# Fitting a helical minibinder to tubulin-specific chaperone A

A lone cysteine, set among bulky hydrophobic side chains, marks one end of a long, mostly helical site on tubulin-specific chaperone A from Nematocida. An 84-residue minibinder was modelled with two helices lying along this site.

Target sequence: MDLLQPNVFRLSLCKLFNELDTLSKNTSVITQSISINKRKNALLLKDIKELKKRKEEQTNLLNKEENILYKYAKVLSTTEDIINQTEIELSDISTEKNKLISILNNKHIQENELILGIYEGCISILNKK

Starting binder: SRELRRARELLKYALSIIDRQLEGSHAALEDLIAARERAGGDREAKAEILRALVLTSFSMRQDLRTKAKVRALLRRVEERERAE

Predicted starting complex, target first:
């Protein structure tokens, strides 16, 4: 073997060890990046689960509101039928009903002035923009 | 914005008032319907029940219209608030 080249062989070994050390450091950086990304993914999945829960809660509230509005529409329809039936039975009341509707329309406005004020104020805010 | 958040809160408050009024009117209509069935041939009782039915149902219909307007405005406020 060429004993005049022991330094060349030793330099080649040092170069290989340096390359292995570099690879080991790069592998460590990649492993750390994978760990960080796994943690980020876990946090994102938690956020998605929470958003799905909030969406389900809002859907349930909307369904409850729709059921309540349906119930009110039914009772009002039944009431109108009963009003018409009772007016037929008590033929002298029809004129009184028209007077009551006129009086109630005026009273309804007075009792709900707070709500009207809120509504008109919010309309003004939207129209400024 | 602060104005839009305040408007959203006030509109939700108005809705709570309207909903309380609607619940009361619903219960009143159910009670009046039952009372009319029990009145039989008592014309004066039926006339009083008819008066109450007309007044309560008219108020309830107006409250439902107002609720729809307030809900529509609340949606517009919430949309504007999200855009900002």
């Amino acid at each position: 073997m060429d004993l005049l080249q022991p330094n060349v062989f030793r330099l080649s070994l040092c170069k290989l060890f340096n390359e292995l050390d570099t690879l080991s450091k790069n592998t460590s950086v990649i492993t750390q990046s994978i760990s960080i990304n796994k943690r980020k993914n876990a946090l994102l999945l938690k956020d998605i689960k929470e958003l799905k829960k909030r969406k389900e809660e809002q859907t349930n509230l909307l369904n409850k509101e729709e059921n309540i509005l349906y119930k009110y529409a039914k009772v009002l329809s039944t009431t109108e039928d009963i009003i018409n039936q009772t007016e037929i039975e008590l033929s002298d009341i029809s004129t009184e009903k028209n007077k009551l509707i006129s009086i109630l329309n005026n009273k309804h406005i007075q009792e709900n002035e707070l709500i009207l004020g809120i509504y008109e104020g919010c309309i003004s805010i939207l129209n400024k923009k | 914005s602060r104005e839009l958040r305040r408007a959203r809160e006030l509109l939700k408050y108005a809705l709570s008032i309207i909903d309380r009024q609607l619940e009361g009117s619903h219960a009143a209509l159910e009670d009046l319907i039952a009372a009319r069935e029990r009145a039989g041939g008592d014309r004066e009782a039926k006339a009083e029940i008819l008066r109450a039915l007309v007044l309560t149902s008219f108020s309830m219909r107006q409250d439902l219209r107002t609720k729809a307007k307030v809900r529509a405005l609340l949606r517009r406020v919430e949309e504007r608030e999200r855009a900002e």

Structures and outcomes alike were computed, not measured, and each effect came from comparing predicted interfaces. Each step made one mutation in the parent sequence, the best binder so far. Contact partners belong to the target unless marked as the binder's.

## Step 1: leucine 22 to glutamate

Binder Leu22, in helix 1, rested against the target's Tyr72. The mutation was predicted to destabilize the complex severely, and no reliable binding arrangement emerged. A charged group was probably a poor substitute for hydrocarbon against the ring.

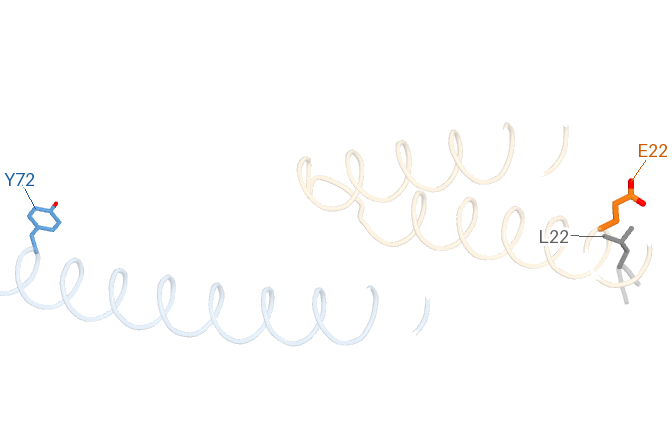
Leucine 22 to glutamate near Tyr72, with the old side chain gray, the new one orange and target residues blue. Each close-up shows one of several predicted models, with close polar atoms joined by dashes; the text counts only contacts that most of the models share.

## Step 2: arginine 36 to phenylalanine

Binder Arg36, in helix 1, touched Ile82, hydrogen-bonded to Thr86 and formed a salt bridge with Glu89. The calculation was indifferent to this mutation. Phenylalanine kept only Ile82, though new contacts elsewhere, including some with Glu111, may have compensated.

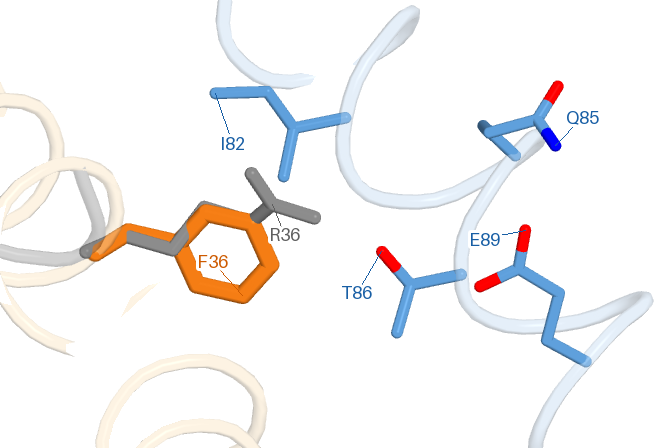
Arginine 36 to phenylalanine, with Ile82, Thr86 and Glu89.

## Step 3: leucine 22 to methionine

Leu22, the binder residue against Tyr72, was replaced again. Predicted stability was essentially unchanged. Methionine still lay on the ring, suggesting that nonpolar character mattered more than exact shape.

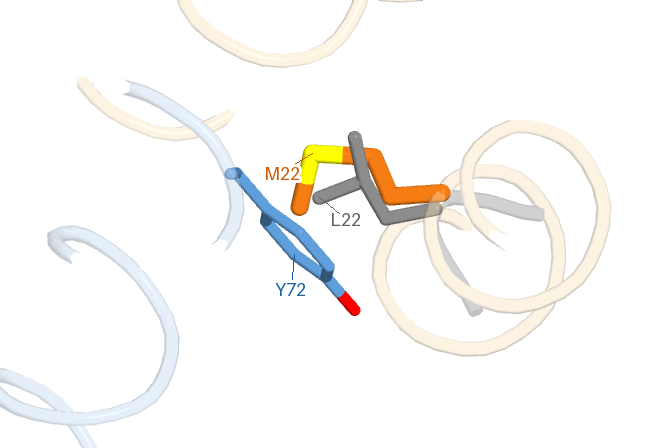
Leucine 22 to methionine, beside Tyr72.

## Step 4: serine 59 to glutamate

Binder Ser59, in helix 2, only grazed Leu104 and His108. The mutation was computed to be favorable and entered the parent sequence. Glutamate merely brushed His108, while binder Val54 gained contact with Leu100. These small changes did not clearly explain the result.

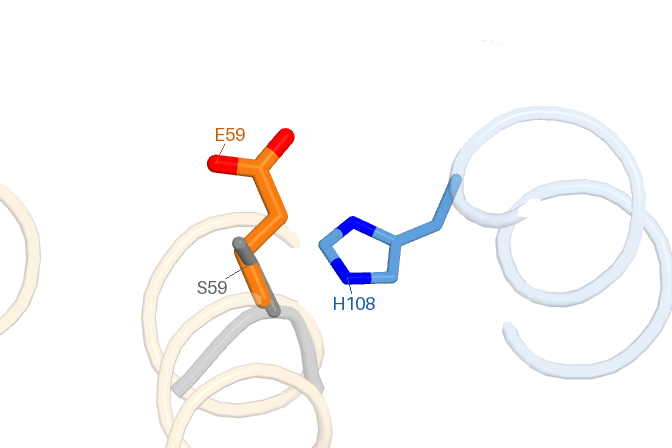
Serine 59 to glutamate, beside His108.

## Step 5: leucine 50 to tyrosine

In helix 2, binder Leu50 lay against Ile83, Thr86, Glu87 and Thr95. Tyrosine was predicted to stabilize the complex and was carried forward. It exchanged Thr95 for Ile93 and added a hydrogen bond to Glu87. A broad ring with a polar tip plausibly suited this partly hydrophobic, partly polar patch.

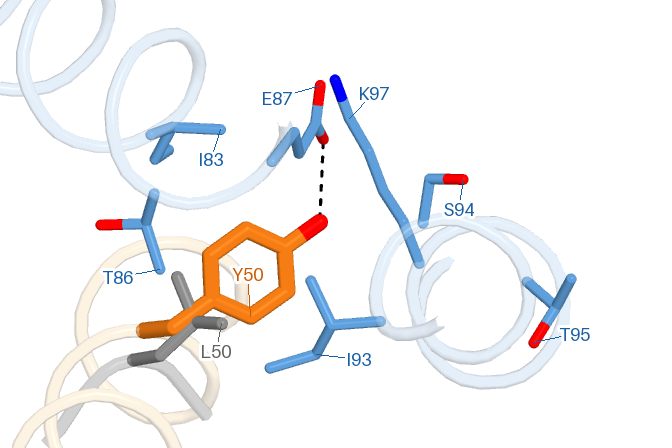
Leucine 50 to tyrosine, with Ile83, Thr86, Glu87 and Ile93.

## Step 6: isoleucine 33 to tyrosine

Binder Ile33, in helix 1, contacted Thr78 and Ile82. The mutation was computed to be neutral. Tyrosine kept both partners and hydrogen-bonded to Thr79 and the Val75 backbone, but binder Met60 lost Val75, perhaps cancelling any benefit.

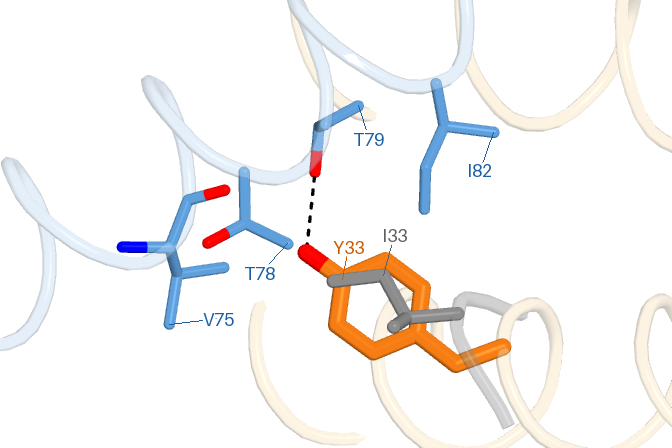
Isoleucine 33 to tyrosine, with Val75, Thr78, Thr79 and Ile82.

## Step 7: tyrosine 50 to glutamine

Binder Tyr50 covered Ile83, Thr86 and Ile93 and hydrogen-bonded to Glu87. The calculation disfavored glutamine, so tyrosine stayed. Glutamine touched Ile83 and Ile88 and bonded to the Ile83 backbone, while two binder salt bridges to Glu89 disappeared. Hydrogen bonding alone apparently could not replace the ring.

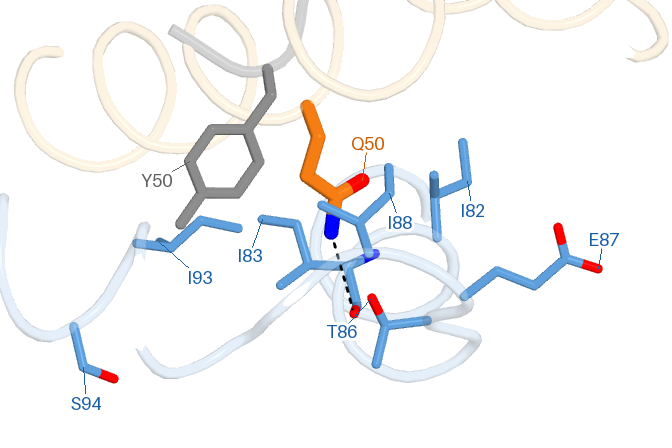
Tyrosine 50 to glutamine, with Ile83, Glu87, Ile88 and Ile93.

## Step 8: arginine 80 to tyrosine

Late in helix 2, binder Arg80 leaned on Leu126 and hydrogen-bonded to its backbone. The mutation made no appreciable predicted difference. Tyrosine gave up the bond but touched both Leu126 and Lys129, apparently an even trade.

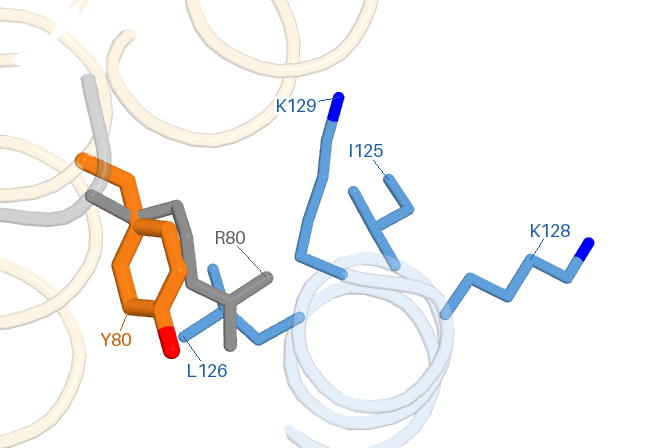
Arginine 80 to tyrosine, with Leu126 and Lys129.

## Step 9: histidine 26 to phenylalanine

Binder His26, in helix 1, met Lys71, Tyr72 and Val75. Phenylalanine was neither favored nor disfavored by the calculation. It kept all three partners, so histidine's polar atoms seemed dispensable.

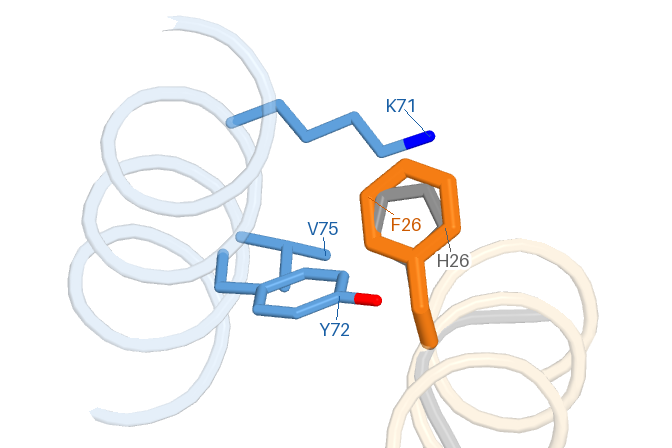
Histidine 26 to phenylalanine, with Lys71, Tyr72 and Val75.

## Step 10: histidine 26 to alanine

This mutation removed the binder's ring from beside Lys71, Tyr72 and Val75. The complex was predicted to be about as stable as before. Alanine reached only Tyr72, implying that the ring itself contributed little.

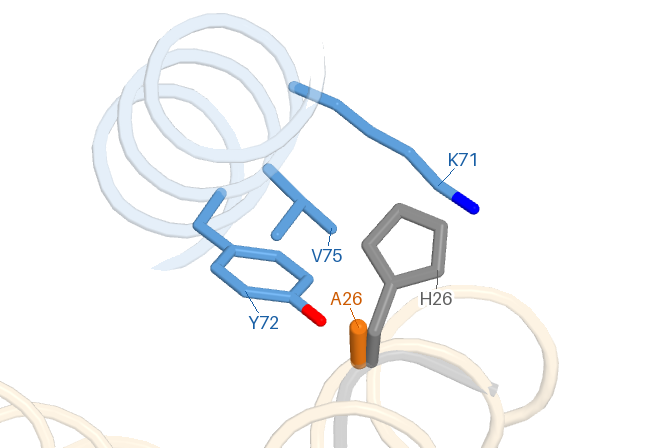
Histidine 26 to alanine, with Lys71, Tyr72 and Val75.

## Step 11: glutamine 21 to arginine

Binder Gln21, in helix 1, hydrogen-bonded to Asn112. The calculation favored arginine, which joined the parent sequence. It preserved that bond, lay against His108 and formed a salt bridge with Glu111, as did binder Arg20. A long, positive side chain probably complemented this acidic spot.

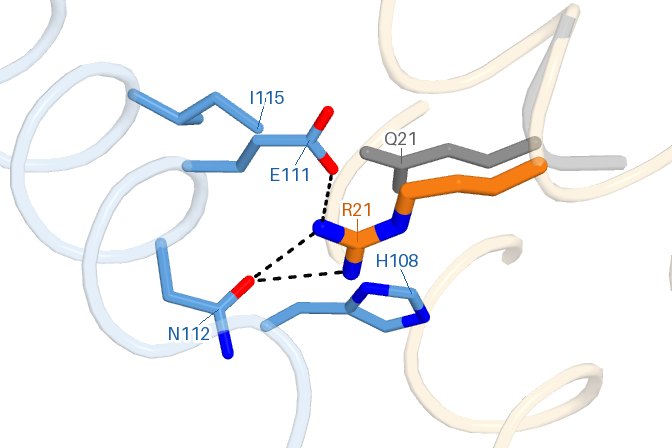
Glutamine 21 to arginine, with His108, Glu111 and Asn112.

## Step 12: leucine 73 to phenylalanine

In helix 2, binder Leu73 sat against Tyr119, Cys122 and Ile123. The mutation was computed to be unfavorable. Phenylalanine added Leu126, but binder Leu10, Ala14 and Ile17 each lost a contact. The larger ring may have pushed helix 1 away from the target.

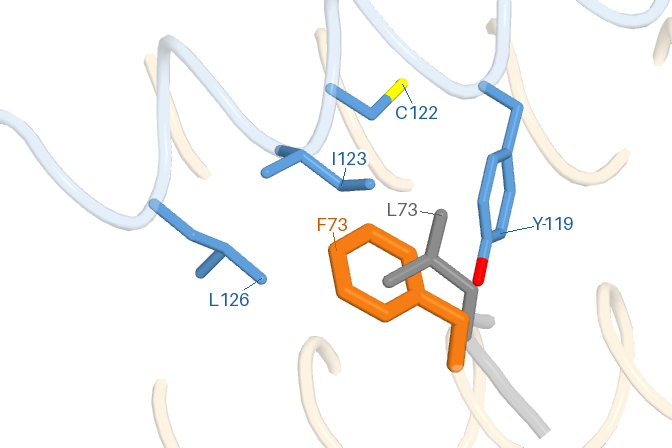
Leucine 73 to phenylalanine, with Tyr119, Cys122, Ile123 and Leu126.

## Step 13: glutamate 3 to alanine

Binder Glu3, at the start of helix 1, made only glancing contact with Ile125. The computed effect was negligible. Alanine was equally peripheral, which probably explained the tolerance.

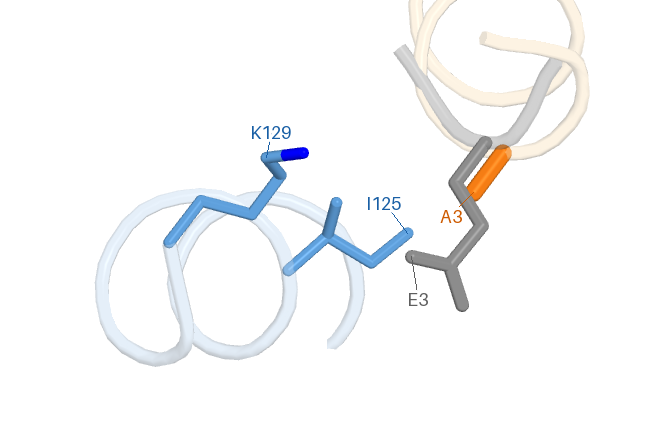
Glutamate 3 to alanine, near Ile125 and Lys129.

## Step 14: phenylalanine 58 to isoleucine

Binder Phe58, in helix 2, spanned Ile101 and Leu104. The mutation left predicted stability much as it was. Isoleucine retained only Leu104, so a smaller hydrophobic group seemed sufficient.

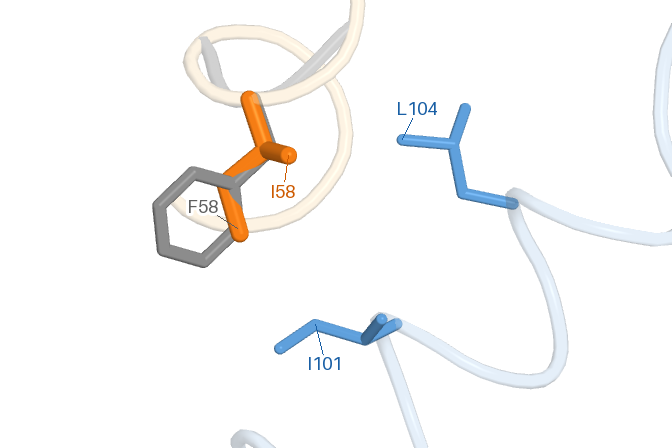
Phenylalanine 58 to isoleucine, with Ile101 and Leu104.

## Step 15: leucine 11 to phenylalanine

In helix 1, binder Leu11 rested on Cys122. Phenylalanine was predicted to destabilize the complex. It also reached Ile118, but binder Ala7 lost Cys122, and binder Ala14 lost Ile115 and Ile118. The extra bulk probably held these small neighbors off the surface.

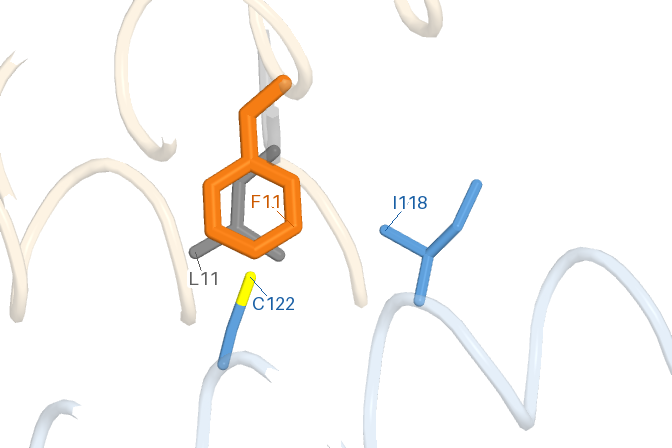
Leucine 11 to phenylalanine, with Ile118 and Cys122.

## Step 16: leucine 10 to alanine

The adjacent binder residue, Leu10, touched Ile118. The calculation showed no real preference between leucine and alanine. Alanine still reached Ile118, suggesting that the longer side chain added little.

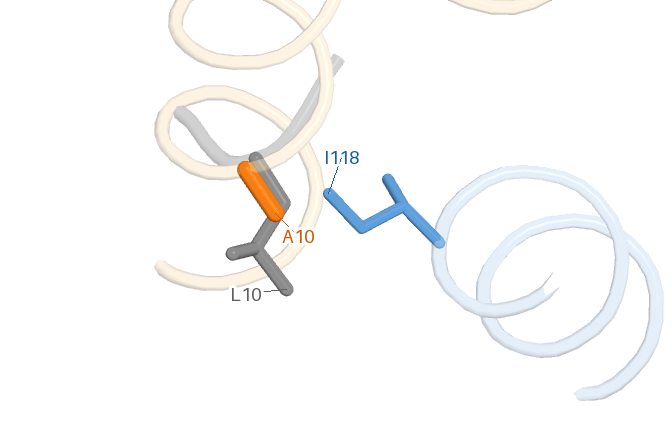
Leucine 10 to alanine, beside Ile118.

## Step 17: arginine 36 to lysine

Binder Arg36 still engaged Ile82, Thr86 and Glu89. This mutation was computed to be neutral. Lysine, like phenylalanine earlier, kept only Ile82, so arginine's polar bonds appeared expendable.

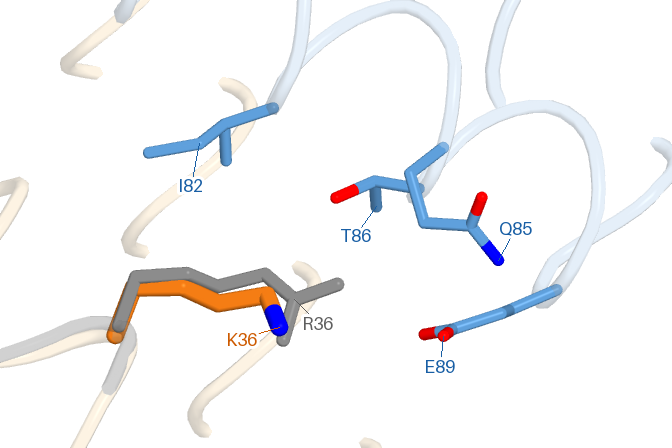
Arginine 36 to lysine, with Ile82, Thr86 and Glu89.

## Step 18: glutamate 23 to arginine

Binder Glu23, in helix 1, formed a salt bridge with Lys71 and a hydrogen bond to Tyr72. Reversing its charge had little predicted effect. Arginine lost both bonds and just skimmed Tyr72. Competition from water may have made those bonds worth little.

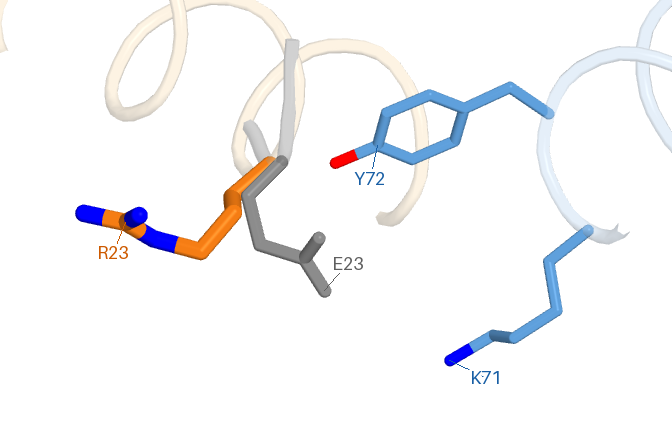
Glutamate 23 to arginine, with Lys71 and Tyr72.

## The resulting design

The best design carried three mutations: serine 59 to glutamate, leucine 50 to tyrosine and glutamine 21 to arginine. The calculation strongly favored it over the starting binder, and its interface was predicted with confidence. In this model, binder Glu59 formed a salt bridge with Lys107 and a hydrogen bond to His108, neither seen when it was introduced.

Final binder: SRELRRARELLKYALSIIDRRLEGSHAALEDLIAARERAGGDREAKAEIYRALVLTSFEMRQDLRTKAKVRALLRRVEERERAE

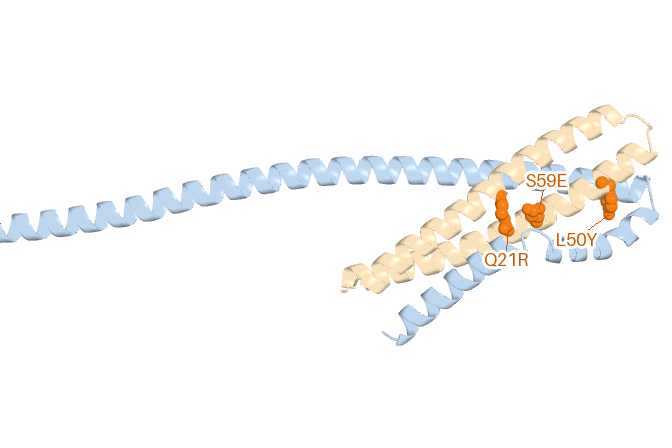
The final complex, with the target pale blue, the binder pale orange and the mutated side chains as orange spheres.

## What the target wants from a binder

The predictions favored a nonpolar side chain, leucine or methionine, at binder position 22 against the target's Tyr72. At position 50 they preferred tyrosine, which covered Ile83 and Ile93 while bonding to Glu87. They also favored arginine at 21, facing Glu111 and Asn112, and glutamate at 59, near Lys107 and His108. Binder Leu53, Val54 and Met60 supplied further hydrophobic contacts, though these positions went untested.

Around the target's Cys122, the calculation preferred leucine to phenylalanine at binder positions 11 and 73, probably because it let helix 1 lie close. Positions 3, 10, 23, 26, 33, 36, 58 and 80 tolerated the substitutions tried, and adding or removing hydrogen bonds there made little predicted difference. The changes to avoid, by these predictions, were a negative charge at 22, glutamine in place of the ring at 50, and aromatic bulk beside the cysteine.